Substitutions in a Minibinder against a MaoC Family Dehydratase

The target was a MaoC family dehydratase from Chryseobacterium gleum.

Target sequence: MIIINSFDEYKSLEGQMIGDSDWHTIDQAQIDRFADATLDHQWIHIDQEKAEKEGPFQSTIAHGYLTLSLIPYLWKQIADVRNVKMEINYGIENLKFGAAVLVNSDVKLQATVRSVTDLRGTVKVVVEAKLLIRDCTKPAYTGDVVFLYHFL

Starting minibinder: SDFKDADGNIRQFDVRFVDSDGKTFNITALYNPYGQVRIPKADAKRMSKKSLREAKAAAKEALDIAEASQ

All structures and changes in binding described here were computed, not measured.

Trial 1. The binder received F17D/A58L/I65F. On its first strand, F17 had rested against target K85 and M86; on its second helix, A58 had touched target M86, and I65 target L119 and T122. Relative to the starting design, predicted affinity fell sharply. No reliable bound structure emerged. Replacing an interface aromatic ring with a carboxylate was a plausible cause, but the three substitutions could not be judged separately.

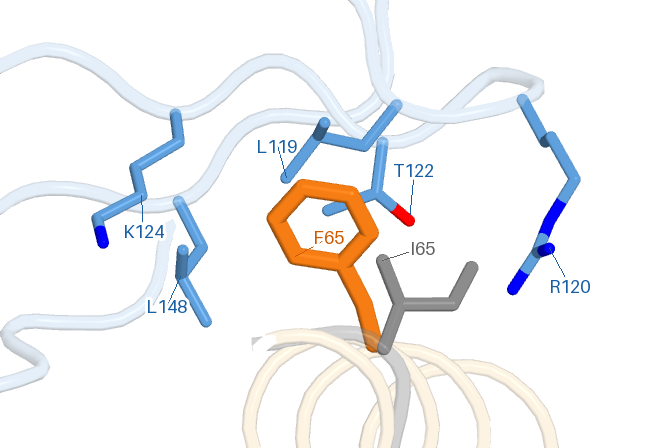
I65F near target L119, R120, T122, K124 and L148, with the variant overlaid on the earlier design's pose (old side chain gray, new orange, target residues blue). Throughout, dashed lines are the polar contacts of just the one model drawn; the text goes by what most predictions agree on, which may be fewer bonds.

Trial 2. F17Y/A58P changed a strand residue and a helix residue that both met target M86. The predicted consequence was weaker binding than in the starting design. Y17 retained the contacts with target K85 and M86, P58 still touched M86, and binder A59 joined it, so the contacts did not explain the loss. Proline lacks a backbone NH and may have strained the helix, although the tyrosine hydroxyl could also have been costly.

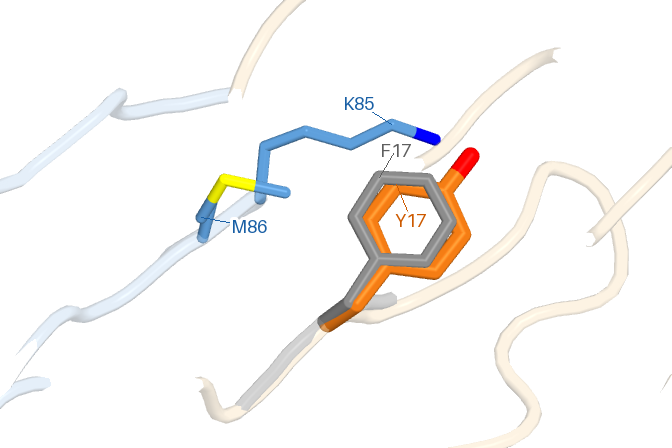
F17Y beside target K85 and M86.

Trial 3. The substitutions were R11T/F17N/E67D. Strand residue R11 had grazed target Y90, helix residue E67 had hydrogen-bonded to it, and F17 had covered target K85 and M86. Modelled engagement was greatly reduced relative to the starting design, and the binder could not be placed with confidence. A second small, polar replacement of F17 suggested that this site needed nonpolar bulk, though the changes near Y90 may have contributed.

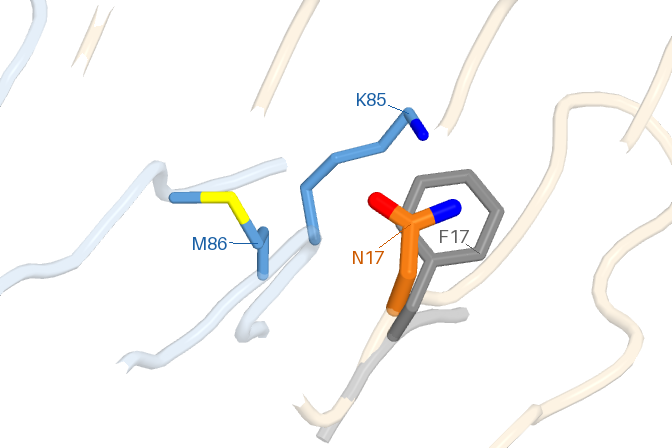
F17N with target K85 and M86.

Trial 4. In F13M/E54D/L63Q, strand residue F13 and helix residue L63 had both lain against target I88 and Y90, while helix residue E54 had only brushed target K85. The predicted result was a large loss relative to the starting design. No dependable pose was found. A flexible methionine and a polar glutamine probably made a poor cover for the hydrophobic I88 and Y90 patch, but neither was tested alone.

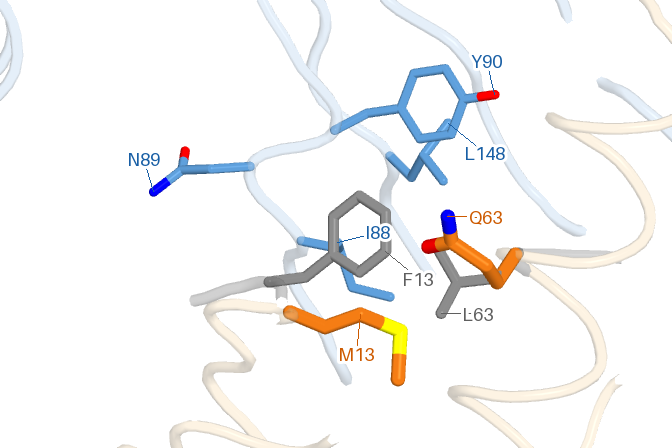
L63Q and F13M near target I88, N89, Y90 and L148.

Trial 5. I65M/E67L/S69E altered the end of the second helix, where I65 had contacted target L119 and T122, E67 had hydrogen-bonded to target Y90, and S69 had skimmed target L119 and K124. Little effect on affinity was predicted, and the starting design was retained. M65 additionally reached target R120, and E69 leaned on L119 and formed a salt bridge with K124, while L67 gave up the hydrogen bond. These gains and losses may have offset one another.

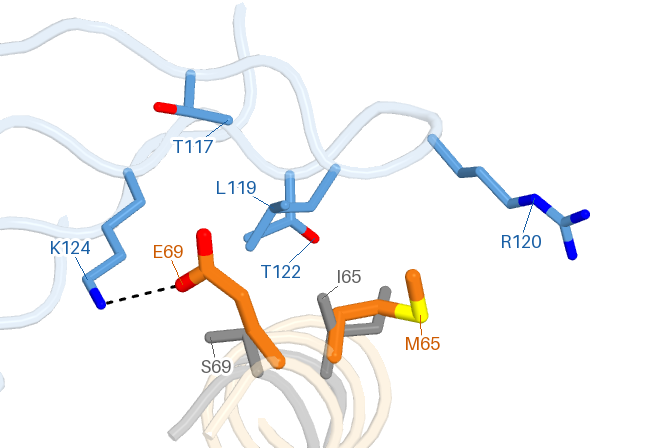
I65M and S69E among target T117, L119, R120, T122 and K124.

Trial 6. A58L was made alone, at the helix position whose methyl group had touched target M86. The variant had higher predicted affinity than the starting design and became the best design so far. L58 reached target K85, M86 and H150, and binder A59 also settled against M86. Leucine suits a helix and probably filled space that alanine had left empty. The loss in trial 1 therefore seemed to have come from the substitutions accompanying it.

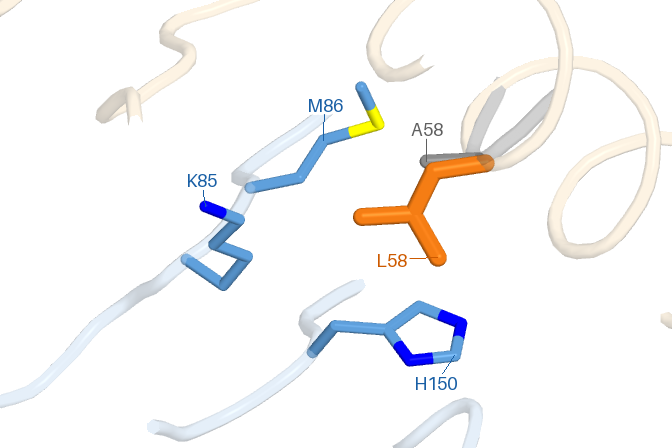
A58L with target K85, M86 and H150.

Trial 7. F17L replaced the strand's aromatic contact with target K85 and M86 by an aliphatic side chain. With the best design so far as the baseline, it lowered predicted affinity. L17 touched only M86, and contacts were also lost between binder A59 and target M86 and between binder I65 and target T122. Hydrophobicity alone was apparently insufficient: the broad phenyl ring seemed to span the site and help seat the helix.

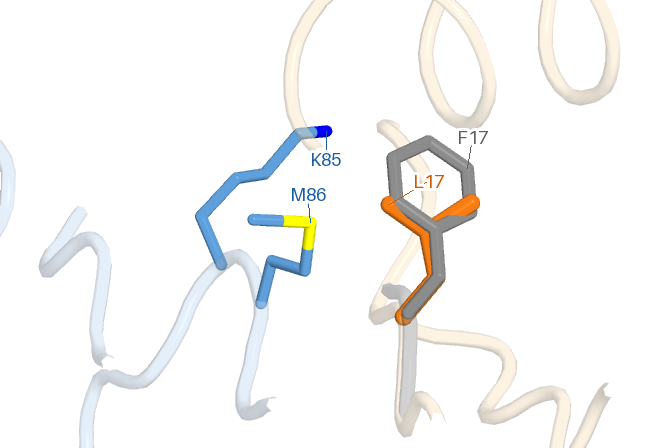
F17L beside target K85 and M86.

Trial 8. E54I/A62S/E67S changed three helix positions. In the best design so far, E54 had formed a salt bridge with target K85, A62 had sat against target T122, and E67 had hydrogen-bonded to target Y90. The computed consequence was weakened binding. I54 and S67 kept only faint contact with their former partners, while S62 exchanged its packing for a hydrogen bond to target H150. That bond probably did not repay the interactions lost, and serine also favors helices less than alanine or glutamate.

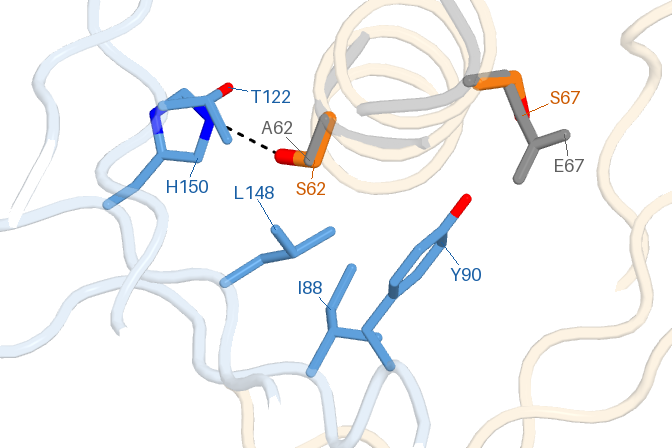
A62S and E67S near target I88, Y90, T122, L148 and H150.

Trial 9. In V15S/S69D, strand residue V15 had contacted target M86 and I88, and helix residue S69 had lain just within reach of target L119 and K124. Predicted engagement was comparable to that of the best design so far, and neither substitution was kept. S15 and binder A59 both lost M86, whereas D69 met L119 and paired with K124, and binder A62 gained target L148. The salt bridge may have compensated for thinner hydrophobic packing.

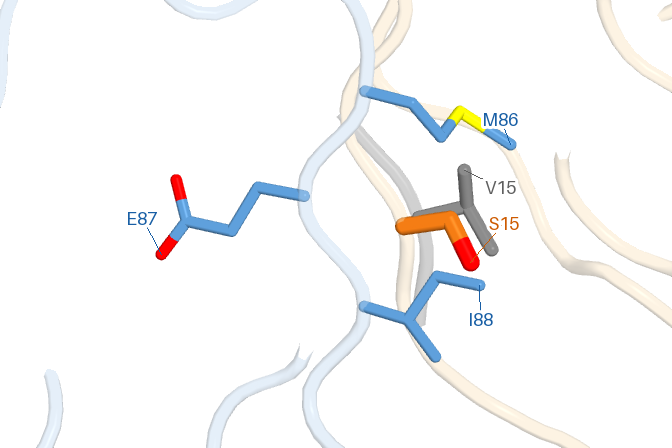
V15S along target M86, E87 and I88.

Trial 10. The next variant carried R16A/A68E/S69D. Strand residue R16 had held target E87 through both a backbone hydrogen bond and a salt bridge. On the helix, A68 had no lasting target contact, and S69 had grazed target L119 and K124. The result was a predicted gain over the best design so far, and all three substitutions were carried forward. A16 kept only the backbone bond, but E68 formed a salt bridge with target R120, and D69 formed one with K124 while touching L119. Matching acidic residues to this basic patch probably outweighed the lost charge pair.

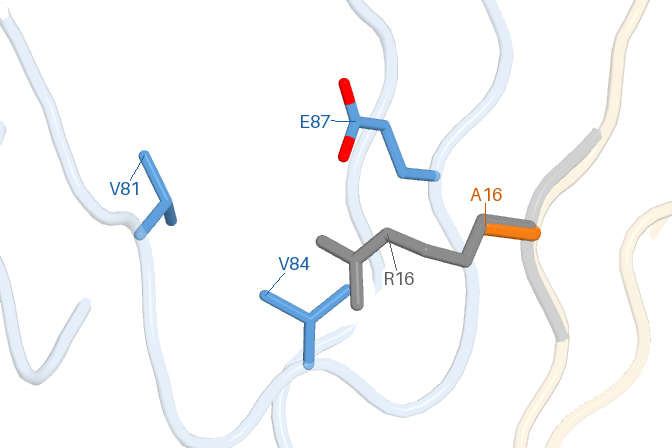
R16A near target V81, V84 and E87.

Trial 11. L63I/I65E/D69E again altered the helix. L63 had covered target I88 and Y90, I65 had contacted target L119, R120 and T122, and D69 had touched L119 and paired with target K124. The predicted effect on affinity was detrimental, and the substitutions were dropped. E69 preserved the aspartate's contacts and E65 made a salt bridge with R120, but I63 no longer reached Y90. That gap, the weaker helix preference of isoleucine, or crowding of negative charges could have been responsible.

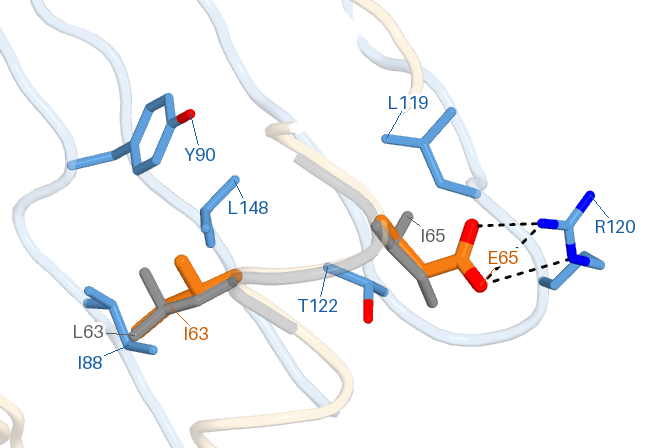
I65E and L63I with target I88, Y90, L119, R120, T122 and L148.

Trial 12. L58E/I65V/A66F changed the helix's contacts with target K85, M86 and H150 (L58), with L119, R120 and T122 (I65), and with Y90 and L148 (A66). Predicted affinity was lower than for the best design so far. E58 kept its neighbors and hydrogen-bonded to H150, and F66 additionally reached target K124 and V146. Binder R11 gained a hydrogen bond to Y90, and binder E61 and A62 met H150. However, V65 lost R120, and binder D69 lost its salt bridge with K124. The bulky ring may have disturbed that pair, and a carboxylate beside M86 may have been costly to bury.

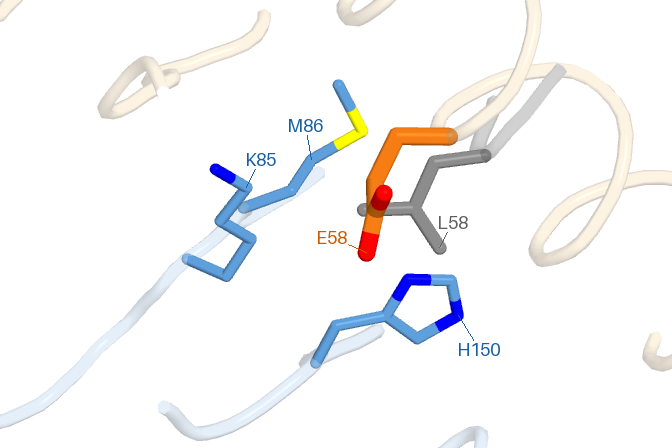
L58E with target K85, M86 and H150.

Trial 13. E61K reversed the charge of a helix residue that had made only glancing contact with target R120, T122 and H150. Against the best design so far, predicted affinity stayed near baseline, and the substitution was not adopted. K61 hydrogen-bonded to the backbone of R120 and lay against H150. These contacts brought no clear benefit, perhaps because ordering a flexible lysine cost about as much as it returned.

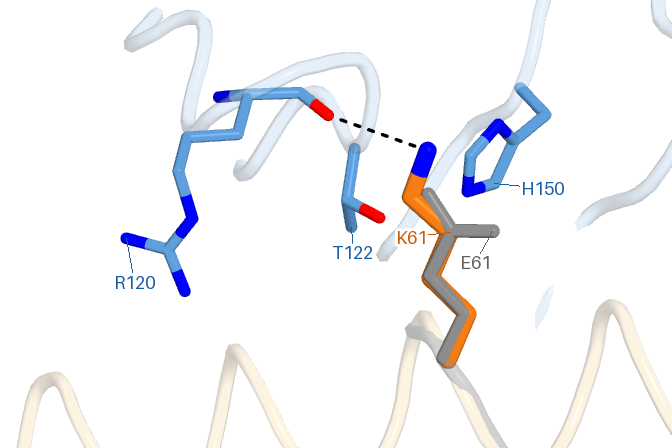
E61K near target R120, T122 and H150.

Trial 14. In A16S/E54Q/E68D, strand residue A16 had made a backbone hydrogen bond with target E87, while helix residues E54 and E68 had formed salt bridges with target K85 and R120, respectively. The modelled consequence was weaker binding than in the best design so far. S16 kept the backbone bond and binder V18 gained packing against K85, but both salt bridges disappeared. Glutamine lacked the charge and aspartate apparently lacked the reach, which probably accounted for the decline.

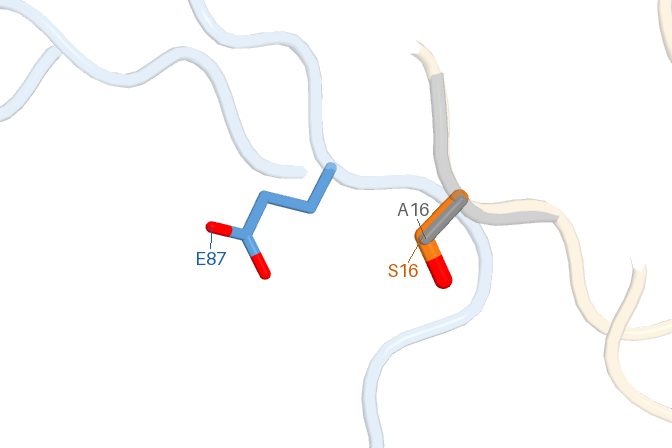
A16S opposite target E87.

Trial 15. The substitutions were I10T/E61K/I65A. Loop residue I10 had no persistent target contact; on the helix, E61 had brushed target R120, T122 and H150, and I65 had contacted L119, R120 and T122. Predicted engagement improved on the best design so far, and all three were retained. K61 again bonded to the R120 backbone and touched H150, A65 kept L119 and T122, and T10 stayed clear of the target. Since E61K alone had been neutral, the gain presumably required at least one of the others. Alanine may have stabilized the helix or eased its approach, but the contacts did not settle the matter.

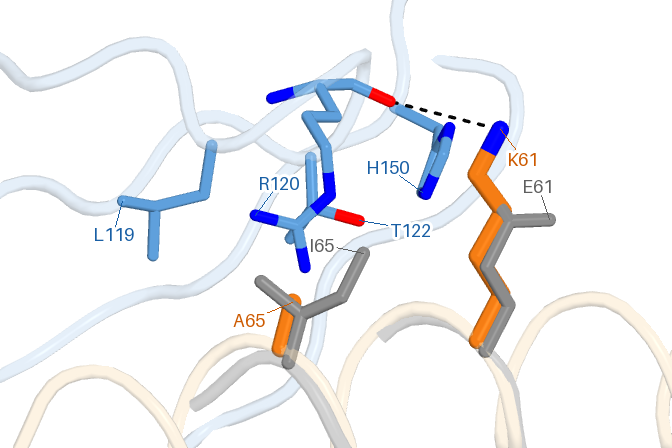
I65A and E61K among target L119, R120, T122 and H150.

Trial 16. A16R/P40K combined a reversion on the strand, where A16 had bonded to target E87 only through the backbone, with a change at a loop proline that had no stable target contact. The result was a predicted gain over the best design so far, and both were kept. R16 recovered the salt bridge with E87, while K40 remained out of contact. The restored charge pair was the likelier cause, suggesting that trial 10 had gained despite R16A, although an indirect effect of P40K could not be excluded.

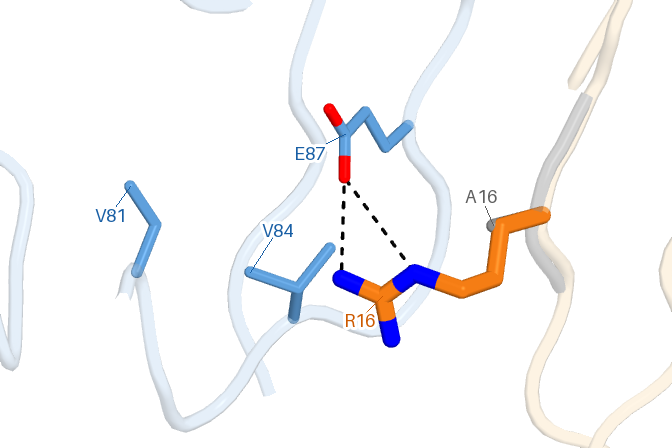
A16R near target V81, V84 and E87.

The variant from trial 16 was the best overall. It carried I10T/P40K/A58L/E61K/I65A/A68E/S69D, had a confidently modelled interface, and was predicted to bind far better than the starting design.

Final sequence: SDFKDADGNTRQFDVRFVDSDGKTFNITALYNPYGQVRIKKADAKRMSKKSLREAKALAKKALDAAEEDQ

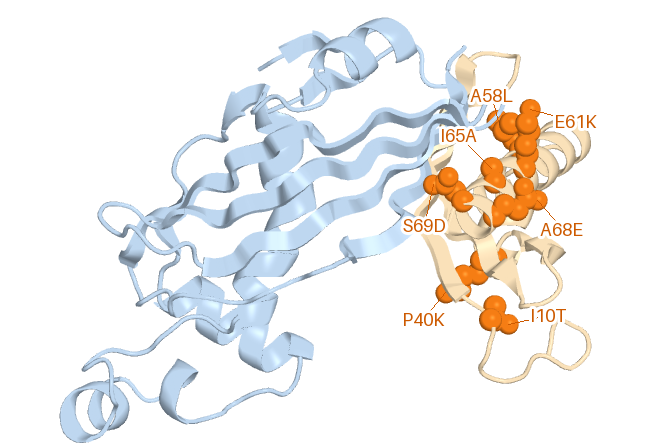
The final complex, with the target pale blue, the binder pale orange and side chains that differ from the start as orange spheres.

The predictions favored a binder strand paired with target K85, E87 and N89 through the backbones of V18, R16 and D14, with a helix alongside. Nonpolar binder residues carried the center: F17 and L58 around target M86, V15 across M86 and I88, and F13 and L63 over I88 and Y90. Alanine sufficed at binder positions 62, 65 and 66, facing target L119, T122 and L148. Around this center, the favored design placed R16 opposite target E87, glutamates at 54 and 68 opposite target K85 and R120, an acidic residue at 69 opposite target K124, and E67 hydrogen-bonded to target Y90.

The clearest change to avoid was replacing binder F17, since even leucine lowered predicted affinity. On the weaker evidence of combined substitutions, the predictions also disfavored proline or glutamate at binder position 58, polar or beta-branched residues at 63, bulk at 66, and loss of charge at 54 or of length at 68.